Designing a nanobody against the toxin RelE

The nanobody covers a patch of the addiction module toxin RelE where a beta strand runs beside a helix. The surface mixes hydrophobic side chains with acidic and basic ones. All structures and outcomes here are computed, and they describe how good an interface is predicted to be, with no experiment behind them.

Target sequence: MKYEIIITEPFGRKLKKLRKKYPNIKNDLSELLSDMESSGVSGVPIPGLYNKVFKIRAASSDMKRGKSGGYRVVCYADDKNCDIYLLTLYAKTKNENIPVRDIQAVLKELGLNIPDD

Starting nanobody: QVQLVESGGGLVQAGGSLTLSCVASGRTSSIQAMGWFRQAPGKEREFVAAINYILDSTNYADSVKGRFTISRDDAKNTVYLQMNSLKPEETAVYYCAASVEFSYRFRPSRWDYWGQGTQVTVSS

Predicted complex (target, then binder):
Amino acid sequence: MKYEIIITEPFGRKLKKLRKKYPNIKNDLSELLSDMESSGVSGVPIPGLYNKVFKIRAASSDMKRGKSGGYRVVCYADDKNCDIYLLTLYAKTKNENIPVRDIQAVLKELGLNIPDD
Amino acid sequence: QVQLVESGGGLVQAGGSLTLSCVASGRTSSIQAMGWFRQAPGKEREFVAAINYILDSTNYADSVKGRFTISRDDAKNTVYLQMNSLKPEETAVYYCAASVEFSYRFRPSRWDYWGQGTQVTVSS
Repeated sequence: MKYEIIITEPFGRKLKKLRKKYPNIKNDLSELLSDMESSGVSGVPIPGLYNKVFKIRAASSDMKRGKSGGYRVVCYADDKNCDIYLLTLYAKTKNENIPVRDIQAVLKELGLNIPDD
Repeated sequence: QVQLVESGGGLVQAGGSLTLSCVASGRTSSIQAMGWFRQAPGKEREFVAAINYILDSTNYADSVKGRFTISRDDAKNTVYLQMNSLKPEETAVYYCAASVEFSYRFRPSRWDYWGQGTQVTVSS
């Protein structure tokens, strides 16, 4: 089954910011995008988002040893329509995770609502 | 509310080159991606190349990688397809397409606006 990768405007904003520091980021993401098109999402579900939102790791060719964690791509999987929405992107250079409320804000902006508890 | 006009098609010998142009007009600031598709007689319309304005990146069908190049000129609202080393099986009507809501889609049904097409004929 082949998936359509949908690049959202919030994702694009984060990519533009990161590209200033990590100029090879587009190339670093290309294999991940190809894998998702052919196989769908294989990342870790983000708790509290009903197995619809995933965090996926991507290696960075620009990051150095010592603090490298690569990039994290957050996506929304619509398996019914075989669509994957790229929601946001961040560099994992610290032990911080993106708050669920920030992901929920992006989903609301895009009209991709997920029920909250 | 986007109009697309292709040009640059024609007859070329196998191994030759052509450059296609697609000029966008109307609400061009809303465009998130531009792409090229082609349709040979009796076949379905197929993806050729796209440029994603959010990622500032390009994507190509495997059959054209290394031979075709998509590019853009933002000042002219124009997207180009440079086609080198053309093969007879690439004879088709070539269509320009634009997406205005979510960018970078390879399925024809997901693109919002289409040009009328330009014929490319590659003689053996």

Numbering is sequential along each chain and follows no antibody scheme. At the start, the binder's CDR2 loop lays Ile54 and Leu55 against target Ile7, while its Asp56 pairs with target Lys26. In CDR3, Phe102 covers target Ile6, Thr8 and Tyr85, and the binder's Arg105, Arg107 and Arg110 gather around target Glu4 and Asp83. Every variant alters the binder, starting from the best design so far, and is compared with that design.

I54T/R105N/R107K is expected to hurt badly. The variant cannot be placed reliably on RelE, so only its former contacts offer clues. It shrinks the side chain lying on target Ile7 and replaces two arginines at target Glu4, and any of these changes could be responsible.

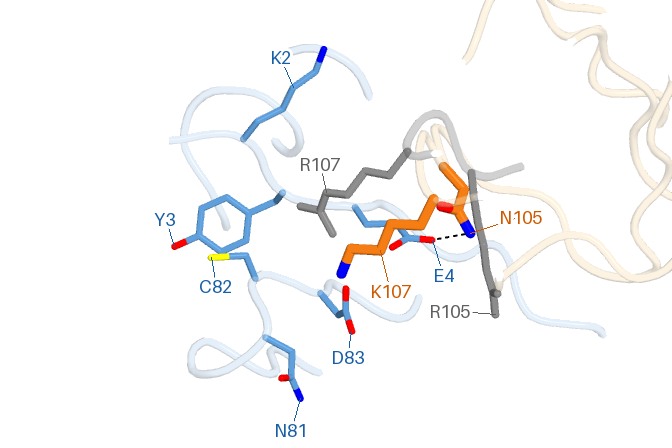
R107K and R105N near target Glu4 and Asp83, with old side chains in gray, new ones in orange and target residues in blue. In every panel, a dashed line is a polar contact in that particular model; the text follows the consensus of the predictions, so the two can differ.

S57D/E101L is expected to help, and both substitutions are kept. Binder Glu101 had no stable partner, whereas Leu101 rests on target Ile6 and Thr8, a plausible home for a nonpolar side chain. Binder Asp57, like the serine, only grazes target Lys26. The nanobody shifts, losing its salt bridge to that lysine but gaining hydrogen bonds from Ser103 to target Glu4 and between the backbones of Phe102 and target Ile7.

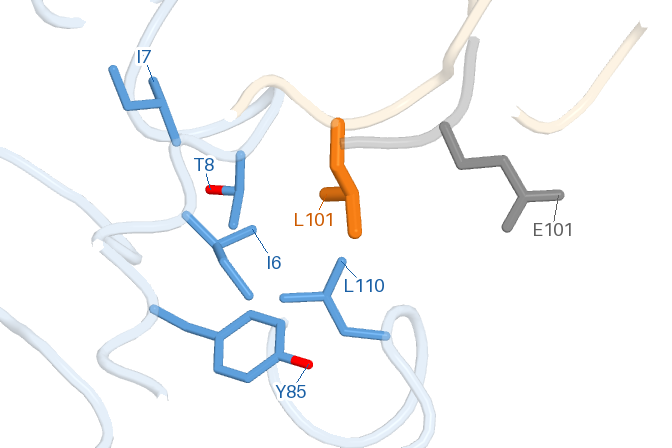
E101L beside target Ile6, Thr8 and Tyr85.

Restoring the glutamate with L101E is expected to hurt. Position 101 leaves target Ile6 and Thr8, the nanobody shifts again, and both new hydrogen bonds disappear. This reversal isolates the leucine's contribution and suggests that the strand prefers a hydrophobic partner here.

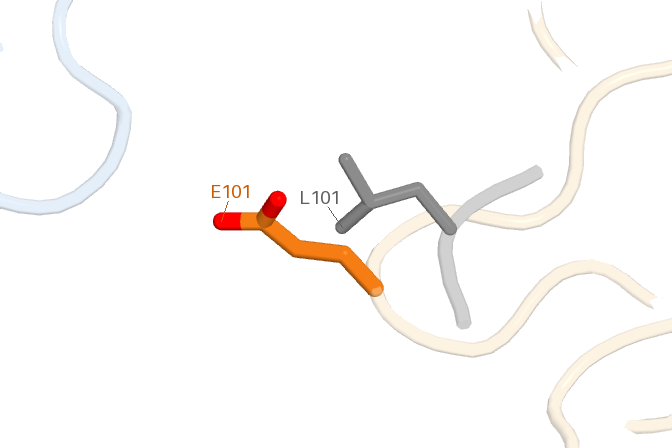
L101E, with the old binder laid onto the new pose.

L101M/S103D is expected to hurt severely, and yields no dependable model of the complex. Aspartate at binder position 103 would face the similarly charged target Glu4, the serine's former partner. Repulsion is a reasonable guess, although replacing Leu101 may also matter.

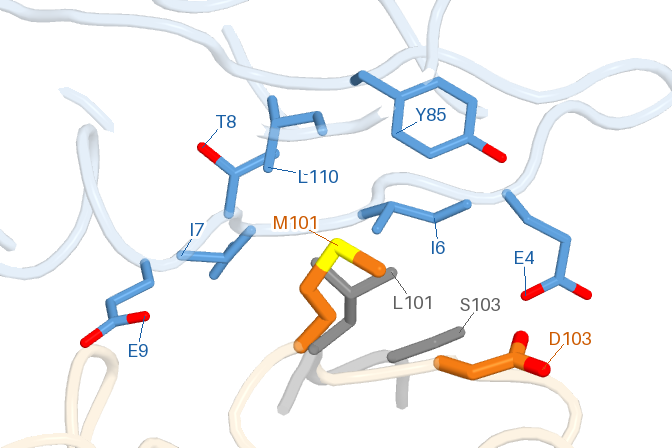
L101M and S103D with target Glu4, Ile6 and Thr8.

On its own, R105M is expected to hurt greatly. The arginine lay against target Met1 and Glu4, and without it the binder finds no convincing position. Methionine is also long but is uncharged, which suggests that the charged, polar tip matters near this acidic patch.

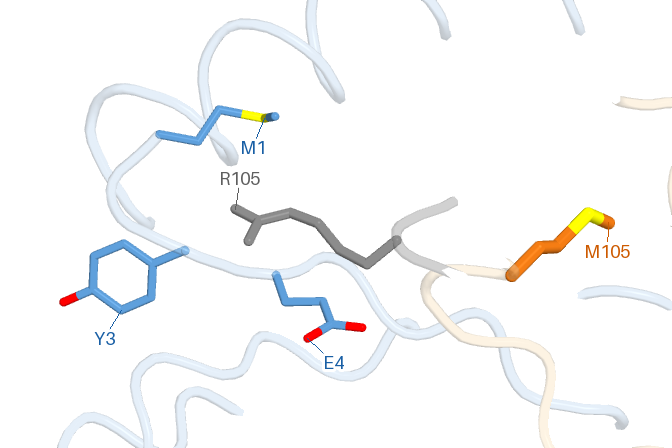
R105M laid onto the earlier design's pose, near target Met1, Tyr3 and Glu4.

I54K/R110K is likewise expected to hurt badly, leaving the binder's placement uncertain. Lysine brings a charge to where Ile54 touched target Ile7 and Gly12. At binder position 110 it preserves the charge, but may not bridge target Glu4 and Asp83 as arginine's broader tip did.

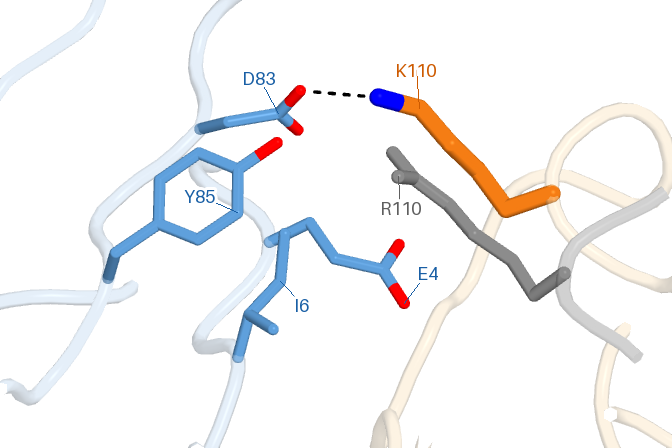
R110K among target Glu4, Ile6, Asp83 and Tyr85.

Together, I54H/L55Y/S103N are expected to hurt a great deal. Rings replace the aliphatic side chains that met target Ile7, Gly12 and Leu15, and the serine bonded to target Glu4 is gone. Crowding at the helix is possible, but there is no reliable structure to confirm it.

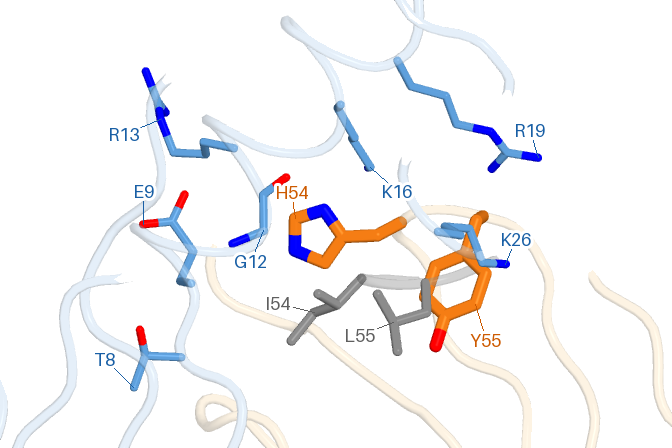
L55Y and I54H laid onto the earlier design's pose, near target Gly12, Lys16 and Arg19.

L55M/S103L is expected to hurt. Met55 still touches target Leu15 and adds a backbone hydrogen bond to target Arg19. Leu103 lies on target Glu4 and Ile6 but cannot make serine's side-chain hydrogen bond, and binder Leu101 loses touch with target Thr8. With both gains and losses, the contacts give no clear explanation.

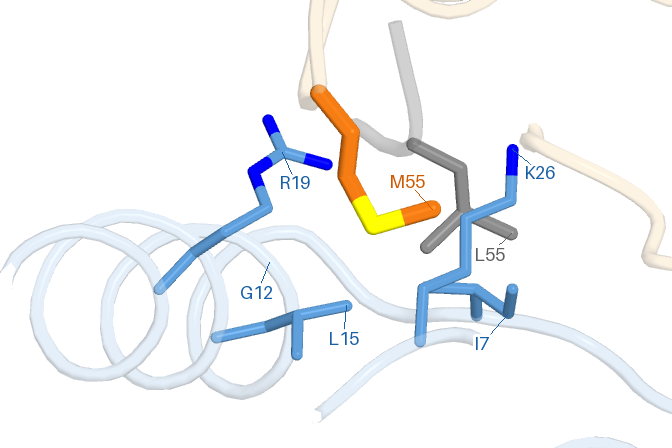
L55M with target Ile7, Leu15 and Arg19.

A33V is expected to help greatly and joins the best design so far. Neither alanine nor valine at this CDR1 position makes lasting contact with RelE. Elsewhere, binder Gln32 trades contact with target Glu9 for a hydrogen bond to the backbone of target Ile7, while Ile54 and Leu55 reach target Arg13 and Gly12, respectively. Valine may act indirectly, by positioning the loops.

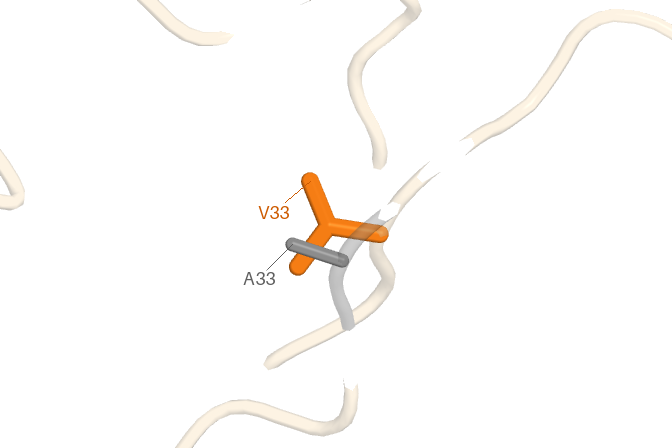
A33V, with no target residue close enough to be drawn.

F102L/Y104L is expected to help, and the pair is carried forward. Leu102 preserves the backbone hydrogen bond and packing with target Ile7. Whereas Tyr104 also leaned on that isoleucine, Leu104 bonds backbone to backbone with target Ile5 and nestles against it and target Leu33 and Glu37. Longer pairing along the strand is a plausible benefit, though neither substitution is tested alone.

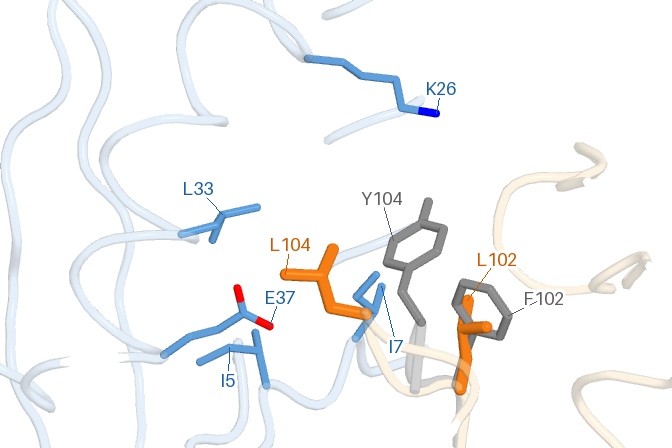
Y104L and F102L with target Ile5, Ile7, Leu33 and Glu37.

L55I/S103P/R110K is expected to hurt severely, and no trustworthy complex emerges. It reshapes the side chain on target Gly12 and Leu15, removes serine's hydrogen bond to target Glu4, and replaces the arginine bridging target Glu4 and Asp83. These effects cannot be separated.

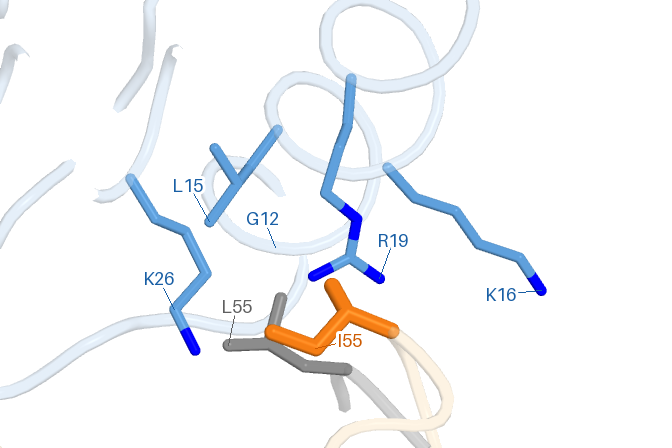
L55I beside target Gly12, Leu15 and Lys16.

L104F/R110K, too, is expected to hurt badly, with the binder's position unresolved. Phenylalanine may fit poorly where leucine met target Ile5, Leu33 and Glu37. However, all three variants containing R110K fare very poorly, which casts suspicion on the lysine without isolating it.

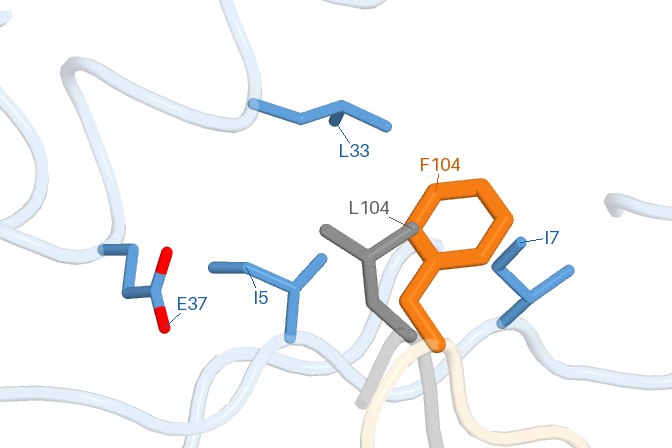
L104F among target Ile5, Ile7, Leu33 and Glu37.

M34V is expected to make little difference and is not kept. Neither side chain engages RelE steadily. Binder Arg107 comes near the similarly charged target Lys2, with no evident cost.

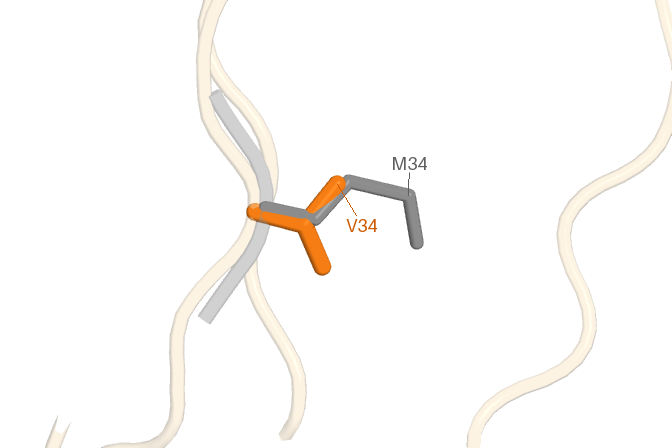
M34V, with no target residue near enough to appear.

The single substitution R107Y is expected to hurt greatly. Arginine formed a salt bridge with target Glu4, whereas tyrosine finds no lasting partner. That charge pair therefore appears to be an important anchor.

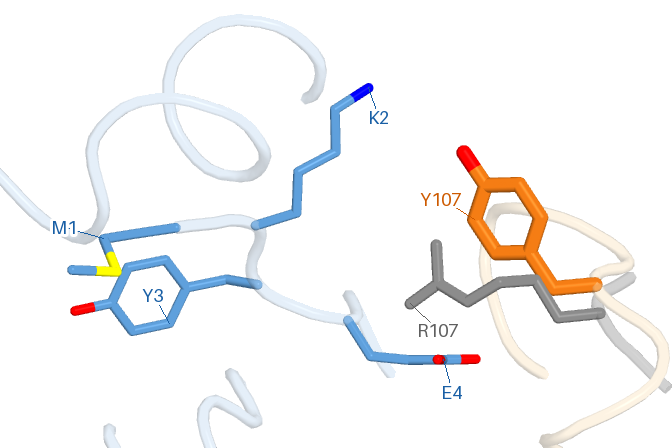
R107Y near target Lys2, Tyr3 and Glu4.

Q32K/N52D/S103P is expected to help, and all three substitutions are adopted. Lys32 forms a salt bridge with target Glu9, which the glutamine only brushed. Binder position 52 still has no steady contact, while Asp57 gains a salt bridge to target Arg19. Pro103 gives up the hydrogen bond to target Glu4 and merely skims the strand. The new charge pairs may account for the gain. Proline is evidently tolerated here, so the trouble with L55I/S103P/R110K may lie in its other substitutions.

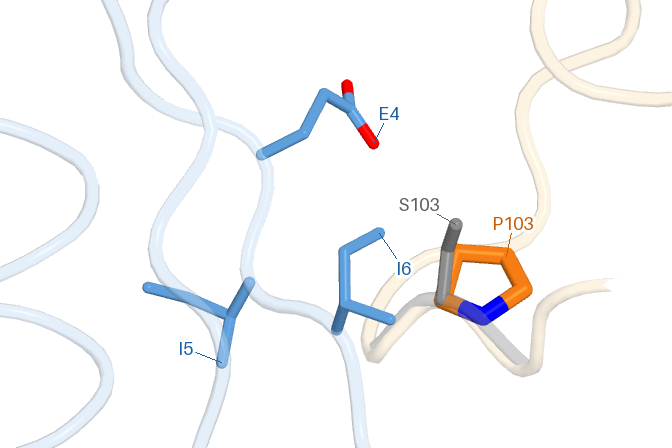
S103P alongside target Glu4, Ile5 and Ile6.

L55Y/R110Y is expected to hurt a great deal and gives no credible bound arrangement. Leu55 fitted against target Ile7, Gly12 and Leu15, where tyrosine may be too bulky. The other tyrosine cannot replace Arg110's salt bridge to target Asp83.

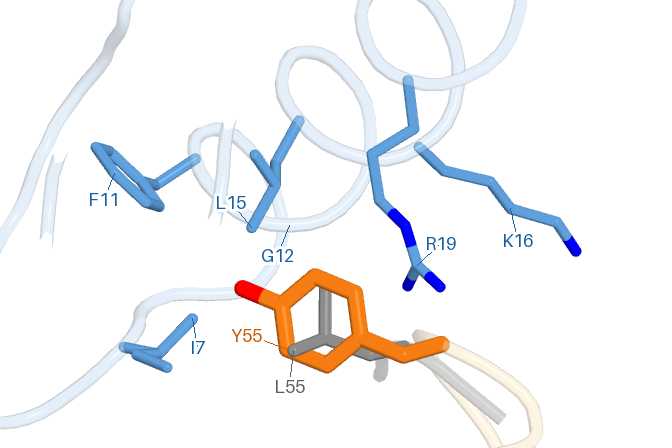
L55Y with target Ile7, Gly12, Leu15 and Arg19.

L101E/L102A is expected to hurt severely. Glu101 still touches target Ile6 and even adds a hydrogen bond to target Tyr85. Ala102 keeps the backbone bond to target Ile7 but loses leucine's packing there. Lost hydrophobic contact, the cost of partly burying a charge, or both may be responsible.

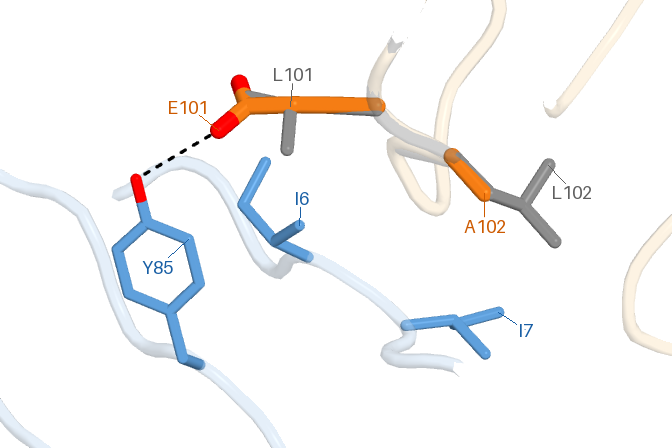
L102A and L101E with target Ile6, Ile7 and Tyr85.

The best design overall carries Q32K/A33V/N52D/S57D/E101L/F102L/S103P/Y104L. Its interface is confidently modelled and is predicted to be far better than the starting one.

Final nanobody: QVQLVESGGGLVQAGGSLTLSCVASGRTSSIKVMGWFRQAPGKEREFVAAIDYILDDTNYADSVKGRFTISRDDAKNTVYLQMNSLKPEETAVYYCAASVLLPLRFRPSRWDYWGQGTQVTVSS

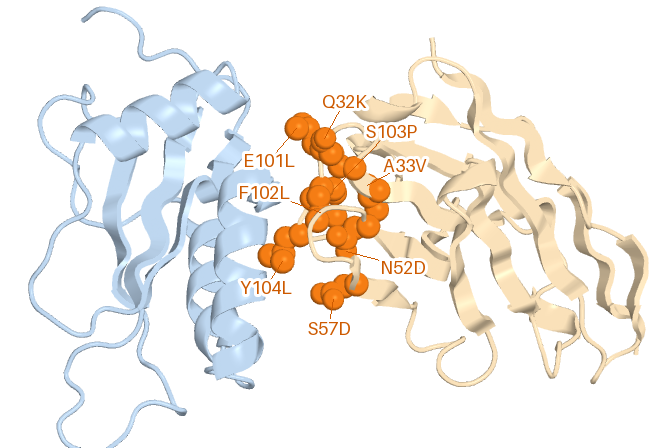
The final complex, with the target in pale blue, the binder in pale orange and side chains that differ from the start as orange spheres.

The predictions favor a binder whose CDR3 pairs with RelE's strand, through backbone hydrogen bonds from positions 102 and 104 to target Ile7 and Ile5. Leucines suit this stretch, with 101 on target Ile6, 102 on target Ile7, and 104 on target Ile5, Leu33 and Glu37. The binder's aliphatic Ile54 and Leu55 extend the cover toward target Gly12 and Leu15, and its Val33 seems to lend indirect support.

Around this core, the predictions favor complementary charges. Binder Lys32, Arg105, Arg107 and Arg110 meet target Glu9, Glu37, Glu4 and Asp83, respectively. Binder Asp56 meets target Lys16, and Asp57 meets target Arg19 and Lys26.

The clearest things to avoid in the binder are glutamate at 101 and the loss of arginine at 105 or 107. Replacing Arg110, putting polar residues at 54, placing tyrosine at 55 and trimming 102 to alanine also look unfavorable, though that evidence comes only from combined substitutions.